# Designing a minibinder against a Bacteroides RNA 2',3'-cyclic phosphodiesterase

This site on the RNA 2',3'-cyclic phosphodiesterase from Bacteroides sp. posed a problem of mixed chemistry. Its strands and loops placed flexible, charged arginines beside hydrophobic side chains and exposed backbone, so a binder had to cover nonpolar surface without leaving polar groups stranded.

Target sequence: MQRTFIAVKVKPENEMMECILELRNVLKAEKIKWVDPQNLHITLRFLGDTNPQQADQTKKLLEEVAGSSKPPEVVFKGLGIFRNIRDPRVLWIGMDPGRILPKLKTGVDRGLAKIGFLPEAREFRPHLTLARLKNIRDTELLQEQLMKYRDTVYQIVQINELTYYESILRPEGPSYLPLTKVSFNNF

Starting binder: MYYELNEEEIEEAKLAALERMAEYLRDVYRDNGGNPEAVRKAYLRYSRYLERYFAALVNGEEEDFYQ

Here is the predicted structure of the unmutated complex.
């Protein structure tokens, strides 16, 4: 059994990278596990434990769904946390997903249901995870950063491929192995 | 954007998940010709999944549940 998920890779550019570097500097006294910028992504669907037959069927599904979809365009903006300021666990950049990404998500979920995966229990709320947080000491400083970037627009991105990943848990944190990459249709 | 979960929002997430289960069971019913045994099996499987999801919501582990 492999732990798998479906995502779109995001390369941070000028304004987004400046935000990430500033956040790392301002919060440098905190114990924060930052996502390597090379690993930044939007998760479309977490599948969890996946057997080899399901993995093969998922690869074929993604080829079909991506082949019939134009590249999504997303606007990255804002800064947020999960759960709340009293118990911050994840720091993220938000987005306007446009019209194509939610349609792509729907198509993926429909195909996964036919493969036998249960529908997700929560609504699709796409976000770009920057860091995992634990035992933040200066929550006022974190809140100031959330307010500072609340309305910031960082980057408009055309997403050119969809990636199927294995997630491998390691002592230093998860490692993401691409199992397949599929391109969207530019016609 | 600023996303917080307080006690009321955890309850709303649970209620929304129950609504999603109902939609799933309706789809199973339709896709299996109204077969009640197919619906029963889907209910049992989804209920076990929901138990884990609800535990994750209560414990603040919902992001790990999905990744």
């Amino acid at each position: 059994m492999q732990r798998t998920f479906i995502a779109v890779k995001v390369k941070p550019e000028n304004e987004m990278m400046e935000c990430i570097l500033e956040l790392r500097n301002v919060l440098k006294a905190e114990k924060i596990k930052w996502v390597d910028p090379q690993n930044l992504h939007i998760t479309l669907r977490f599948l969890g434990d996946t057997n080899p037959q399901q993995a093969d069927q998922t690869k074929k599904l993604l080829e079909e769904v991506a082949g019939s979809s134009k590249p999504p365009e997303v606007v990255f903006k804002g800064l947020g946390i999960f759960r709340n300021i009293r118990d911050p666990r994840v720091l993220w950049i938000g987005m306007d997903p446009g019209r194509i990404l939610p349609k792509l998500k729907t198509g993926v979920d429909r195909g996964l249901a036919k493969i036998g995966f249960l529908p997700e229990a929560r609504e699709f709320r796409p976000h770009l995870t920057l860091a995992r947080l634990k035992n933040i000491r200066d929550t006022e400083l974190l809140q100031e950063q959330l307010m500072k970037y609340r309305d910031t627009v960082y980057q408009i991105v055309q997403i050119n491929e969809l990636t199927y990943y294995e997630s491998i848990l390691r002592p230093e944190g998860p490692s993401y192995l691409p199992l397949t990459k599929v391109s969207f249709n530019n016609f | 954007m600023y996303y917080e979960l307080n006690e009321e929002e955890i309850e709303e997430a649970k209620l929304a998940a129950l609504e999603r289960m109902a939609e799933y069971l309706r789809d199973v019913y339709r896709d299996n010709g109204g077969n009640p045994e197919a619906v029963r099996k889907a209910y049992l499987r989804y209920s076990r999944y929901l138990e884990r999801y609800f535990a994750a919501l209560v414990n603040g582990e919902e992001e790990d549940f999905y990744q």

All structures and binding outcomes described here came from computation, and none was measured.

The starting binder had three helices. The first two lay against the target loop around Leu118 to Arg122, while the third reached Phe82, Val90 and several arginines. Each mutant was built on, and compared with, the current lead, meaning the best design up to that point.

## Arg20 to Tyr and Leu57 to Phe

Together, Arg20 to Tyr and Leu57 to Phe were predicted to be strongly deleterious, and both were discarded. In helix 1, Arg20 had rested against target Ala121 and Arg122. In helix 2, the backbone of Leu57 had hydrogen-bonded to target Arg83. The mutant could not be placed reliably on the target. Rigid rings may have fitted poorly where more flexible side chains had been, but neither replacement could be blamed individually.

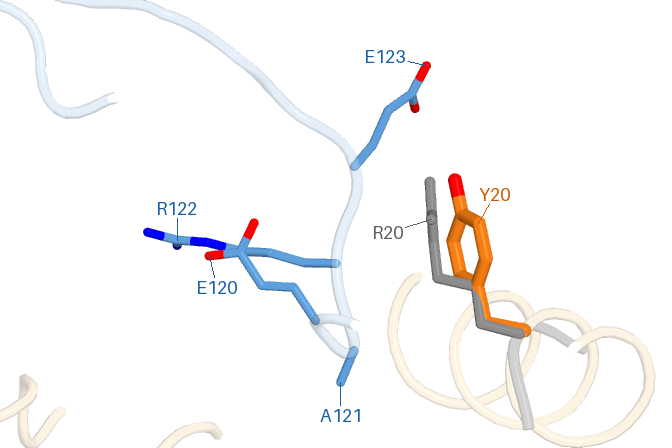
Arg20 to Tyr, overlaid on the earlier pose near target Glu120 to Glu123, with the old side chain gray, the new one orange and the target's residues blue. Each close-up shows one of several predicted models, with close polar atoms joined by dashes; the description keeps to bonds found in a majority of the models.

## Tyr2 to Phe

Tyr2 to Phe was predicted to be neutral and was not kept. This residue in the binder's N-terminal loop had only grazed target Leu79, Gly80, Ile81 and Trp92, and phenylalanine made no lasting contact. The hydroxyl apparently contributed little.

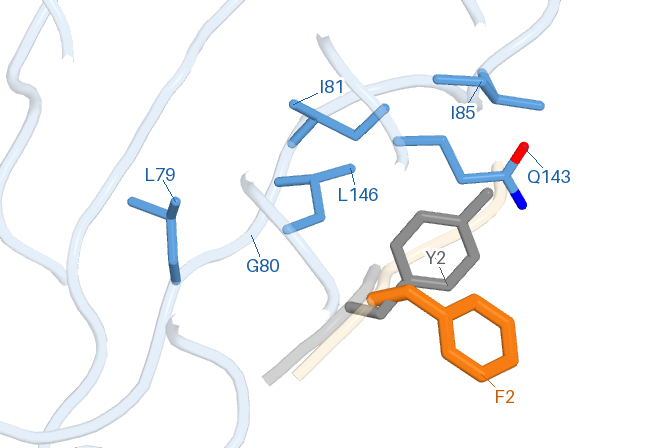
Tyr2 to Phe, shown with target Leu79, Gly80, Ile81, Ile85, Gln143 and Leu146.

## Ala16 to Lys and Tyr29 to Lys

Predicted affinity rose with Ala16 to Lys and Tyr29 to Lys, and this mutant became the current lead. Neither helix 1 position had been in steady contact with the target. Lys16 now formed a salt bridge with target Glu123, while Lys29 remained out of contact, and binder Glu62 lost its salt bridge to Arg83. Pairing a long cationic side chain with an acidic loop residue was a plausible source of the gain, although the replacements were never tested separately.

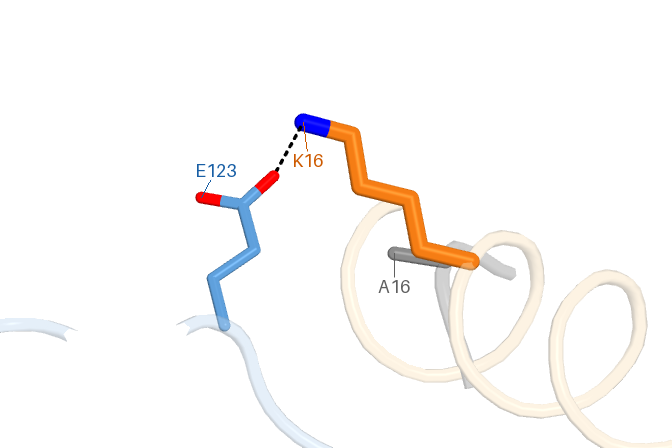
Ala16 to Lys, shown with target Glu123.

## Leu18 to Tyr

Leu18 to Tyr left predicted affinity about level, so leucine stayed. Neither side chain engaged the target from this helix 1 position. Binder Glu63 lost its salt bridge to target Arg122 without evident cost.

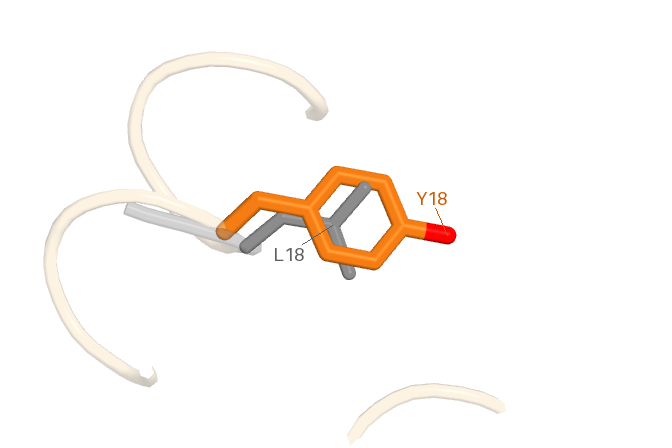
Leu18 to Tyr, with no target residue near enough to be drawn.

## Val58 to Ile

Val58 to Ile was predicted to be harmless but brought no advantage, and it was dropped. Both residues only brushed target Arg83 from helix 2, so the extra carbon apparently found little to cover. Added packing between binder Tyr49 and target Glu120 did not change the outcome.

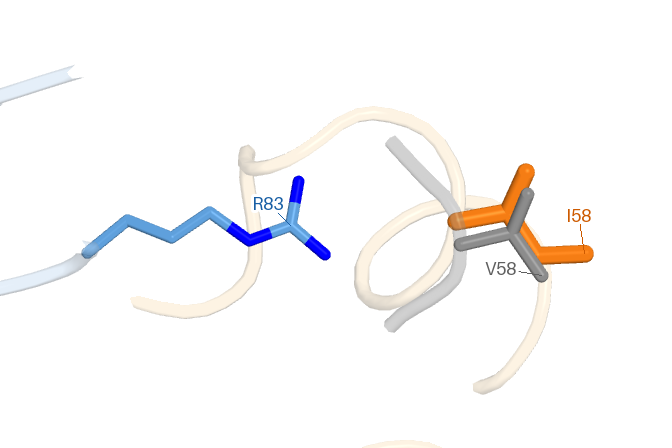
Val58 to Ile, shown with target Arg83.

## Asn59 to Ser

The modelled interface was about as good with Asn59 to Ser, and the current lead stood. At the end of helix 2, both residues hydrogen-bonded to target Arg89 through their backbone, which probably explained why the side chain could be shortened.

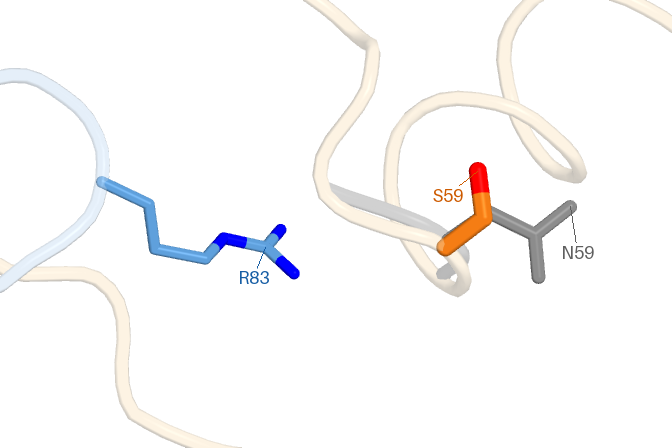
Asn59 to Ser, shown with target Arg83.

## Glu4 to Tyr

Glu4 to Tyr had a neutral predicted effect and was set aside. Tyrosine preserved this loop position's packing against target Asn84 and added a hydrogen bond between its backbone and that of Arg83. Binder Glu62 regained its salt bridge to Arg83, while Gln67 lost its backbone hydrogen bond to target Arg3. The gains and the loss may have offset each other.

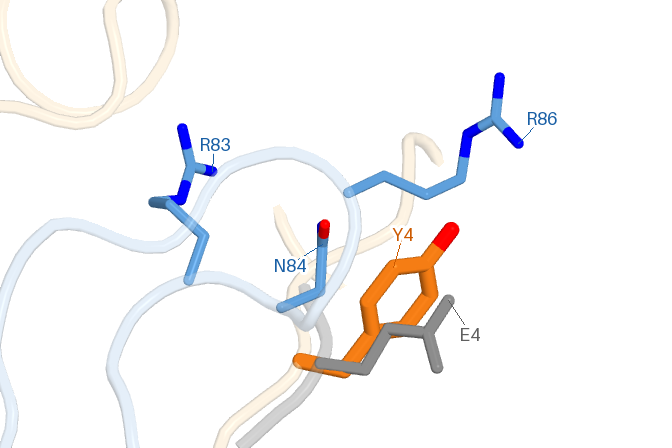
Glu4 to Tyr, shown with target Arg83, Asn84 and Arg86.

## Tyr3 to Ile

Predicted binding hardly moved with Tyr3 to Ile, and tyrosine was retained. From the N-terminal loop, it had packed against target Phe82, Trp92 and Arg125 and hydrogen-bonded to Arg125. Isoleucine kept only the Trp92 contact, suggesting that the ring's other interactions were dispensable.

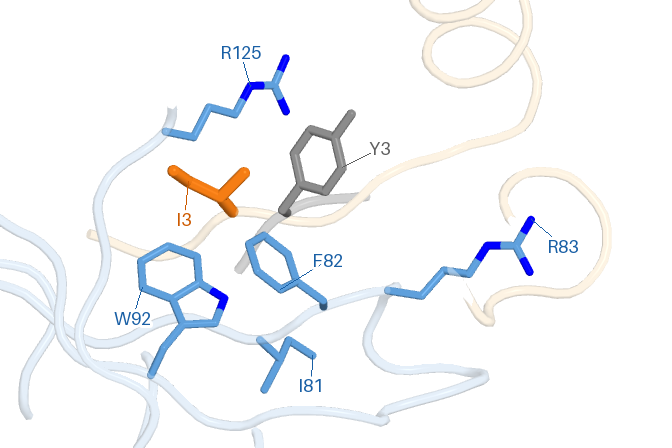
Tyr3 to Ile, shown with target Ile81, Phe82, Arg83, Trp92 and Arg125.

## Glu4 to Thr and Leu5 to Met

Combining Glu4 to Thr with Leu5 to Met was predicted to be neutral, and neither was adopted. Glu4 had packed against target Asn84, and in the current lead Leu5 only skimmed Arg83 and Asn84. Both new loop residues touched Arg83 lightly. Elsewhere, binder Arg20 gained a hydrogen bond to the Glu120 backbone and Glu62 paired with Arg83, to no net benefit.

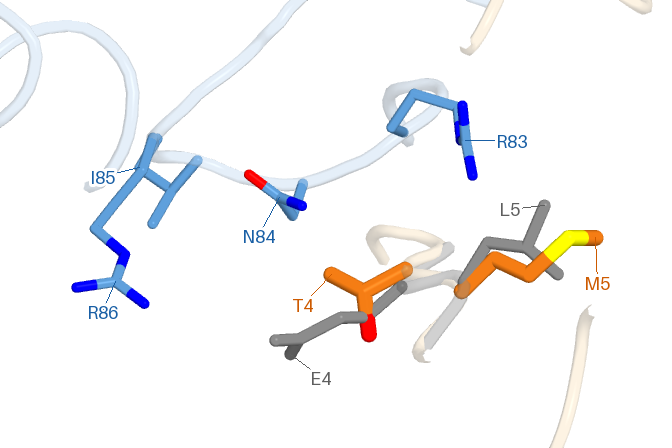
Glu4 to Thr and Leu5 to Met, shown with target Arg83, Asn84, Ile85 and Arg86.

## Leu5 to Tyr and Tyr49 to Arg

With Leu5 to Tyr and Tyr49 to Arg, the modelled interface deteriorated sharply, and the mutant was rejected. Tyr5 traded leucine's light contacts for packing and a hydrogen bond with target Arg125. In helix 2, Tyr49 had covered target Leu118 and Ala121 and hydrogen-bonded to the Ala121 backbone, whereas arginine kept only the Leu118 contact.

Binder Tyr46 gained a hydrogen bond to the Glu120 backbone, but Arg20 lost its packing on Ala121, and Glu63 came away from Phe82 and Val90. A weaker grip on the target loop was a likely cause, though this mutant could not separate the two replacements.

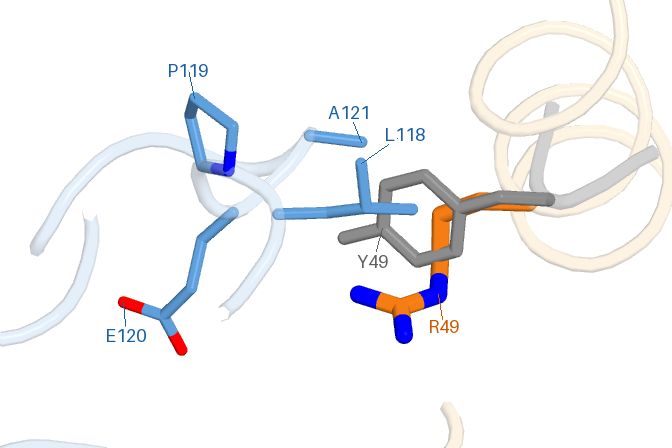
Tyr49 to Arg, shown with target Leu118, Pro119, Glu120 and Ala121.

## Tyr49 to Leu

Tyr49 to Leu alone was predicted to weaken binding greatly and was not carried forward. No dependable bound pose emerged. Leucine offered hydrophobic surface, but lacked the flat ring and the hydroxyl with which tyrosine had engaged target Leu118 and Ala121. Together with the arginine mutant, this suggested that the position needed both nonpolar packing and a precisely placed hydrogen bond.

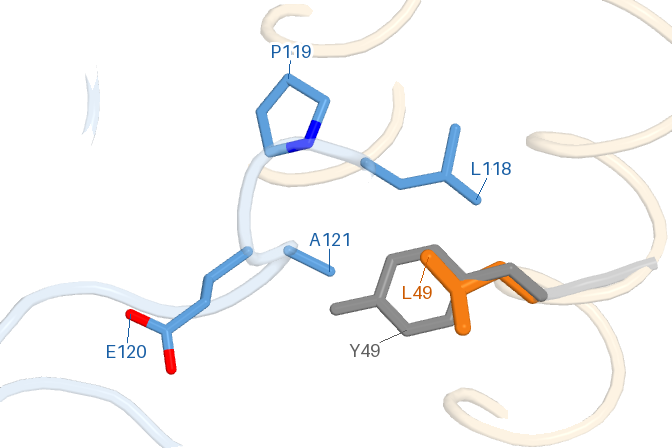
Tyr49 to Leu, overlaid on the earlier pose beside target Leu118 to Ala121.

## Tyr66 to Phe

Tyr66 to Phe was predicted to be beneficial and joined the two lysines in the current lead. In helix 3, tyrosine had packed against target Phe46 and Arg122, and phenylalanine retained only Arg122. Binder Arg20 gained a hydrogen bond to the Glu120 backbone and Glu62 recovered its salt bridge to Arg83, while Tyr53 lost contact with Arg122.

The Arg20 and Glu62 gains had also appeared in a neutral mutant, so they were an incomplete explanation. The hydroxyl had no hydrogen bond to the target in the preceding lead, and removing it may have avoided the cost of shielding an unpaired polar group from water.

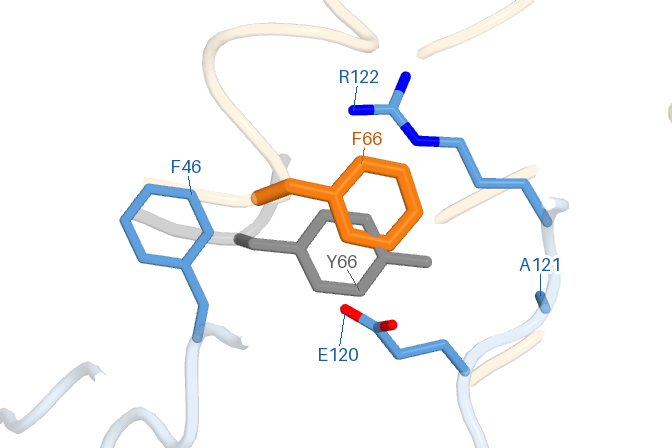
Tyr66 to Phe, shown with target Phe46, Glu120, Ala121 and Arg122.

## Ala17 to Arg

Predicted affinity fell steeply with Ala17 to Arg, so alanine remained. Its methyl group had sat against target Ala121 from helix 1. Arginine packed against Ala121 and Arg122, hydrogen-bonded to the Ala121 backbone and formed a salt bridge with Glu123. The backbone of binder Gly60 also gained a hydrogen bond to Arg83.

However, binder Tyr3 left Phe82, Leu5 lost a backbone hydrogen bond to Asn84, and Arg20 left Arg122. The bulky side chain probably displaced the binder at a point of close approach, costing more than its own contacts returned.

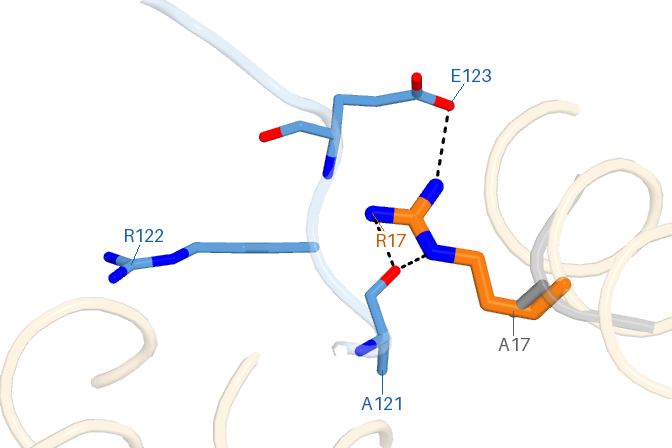
Ala17 to Arg, with the earlier binder overlaid on the new pose near target Ala121, Arg122 and Glu123.

## Leu5 to Asn

Leu5 to Asn was predicted to strengthen binding and was incorporated into the current lead. In the preceding lead, the Leu5 backbone had hydrogen-bonded to target Arg83 and Asn84, whereas Asn5 merely grazed Arg86. Nearby, binder Asn6 gained a hydrogen bond to Asn84 and Glu9 packed against Arg83, while Tyr3 lost contact with Phe82.

The benefit therefore seemed indirect. A small polar residue may have let the start of helix 1 settle against the target, an advantage not seen in the mutants carrying the larger methionine or tyrosine, though both of those had a second replacement.

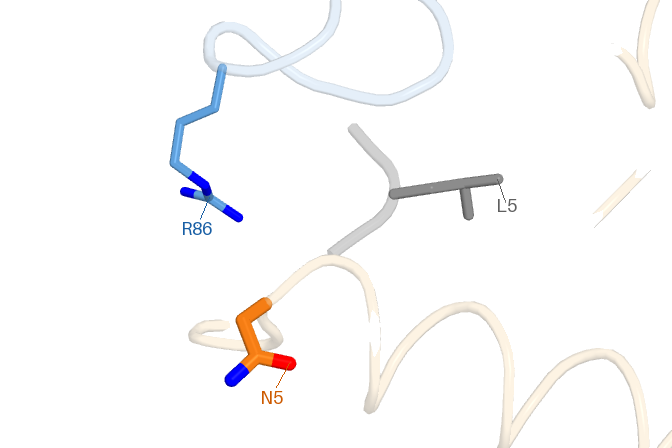
Leu5 to Asn, with the earlier binder overlaid on the new pose near target Arg86.

## Gly60 to Pro

Gly60 to Pro was predicted to be very harmful, and glycine was kept. In the loop between helices 2 and 3, its backbone had hydrogen-bonded to target Arg89. Proline replaced that bond with packing against Arg83 and Arg89. Binder Glu9 and Ile10 lost contact with Arg83, and Arg20 with Arg122. Regaining the Lys16 salt bridge to Glu123 and Tyr53 packing on Arg122 did not compensate. Proline's constrained backbone probably distorted a turn that relied on glycine's flexibility.

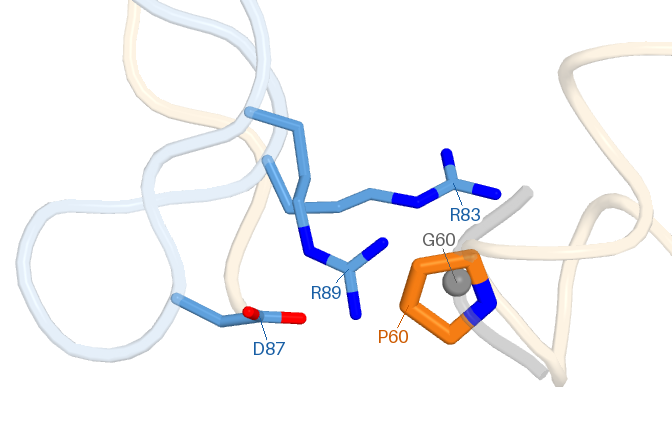
Gly60 to Pro, shown with target Arg83, Asp87 and Arg89.

## The final design

The best design carried Leu5 to Asn, Ala16 to Lys, Tyr29 to Lys and Tyr66 to Phe. It had a confidently modelled interface and was predicted to bind far better than the starting design.

Final binder: MYYENNEEEIEEAKLKALERMAEYLRDVKRDNGGNPEAVRKAYLRYSRYLERYFAALVNGEEEDFFQ

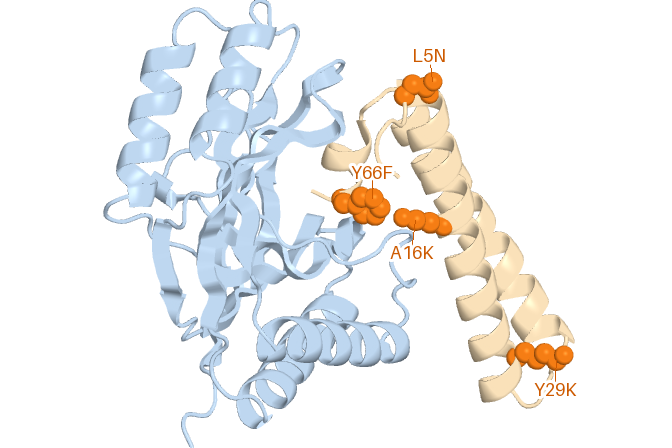
The final complex, with the target pale blue, the binder pale orange and side chains that differ from the start as orange spheres.

## What the predictions favored

The predictions favored a close fit around target Leu118 to Arg122. The binder needed a small side chain at position 17, and tyrosine at 49 to combine packing with a hydrogen bond to the target backbone. Binder Arg20, Tyr24, Arg45, Tyr46 and Tyr53 completed this patch, though none was tested alone. Phenylalanine was preferred to tyrosine at 66, against target Arg122.

Around the patch, binder Glu62, Glu63 and Asp64 paired with target Arg83, Arg122 and Arg132, respectively, while the backbones of Leu57 and Gly60 bonded to Arg83 and Arg89. Asparagine was favored at position 5. Lysines at 16 and 29 helped as a pair, although the Lys16 salt bridge was absent from the final model. Positions 2, 3, 4, 18, 58 and 59 tolerated the replacements tried.

The changes to avoid were bulk at 17, loss of tyrosine at 49, proline at 60, and aromatic residues at 20 and 57 together. Extra contacts at one residue were a poor guide to predicted affinity when the surrounding interface shifted to accommodate them.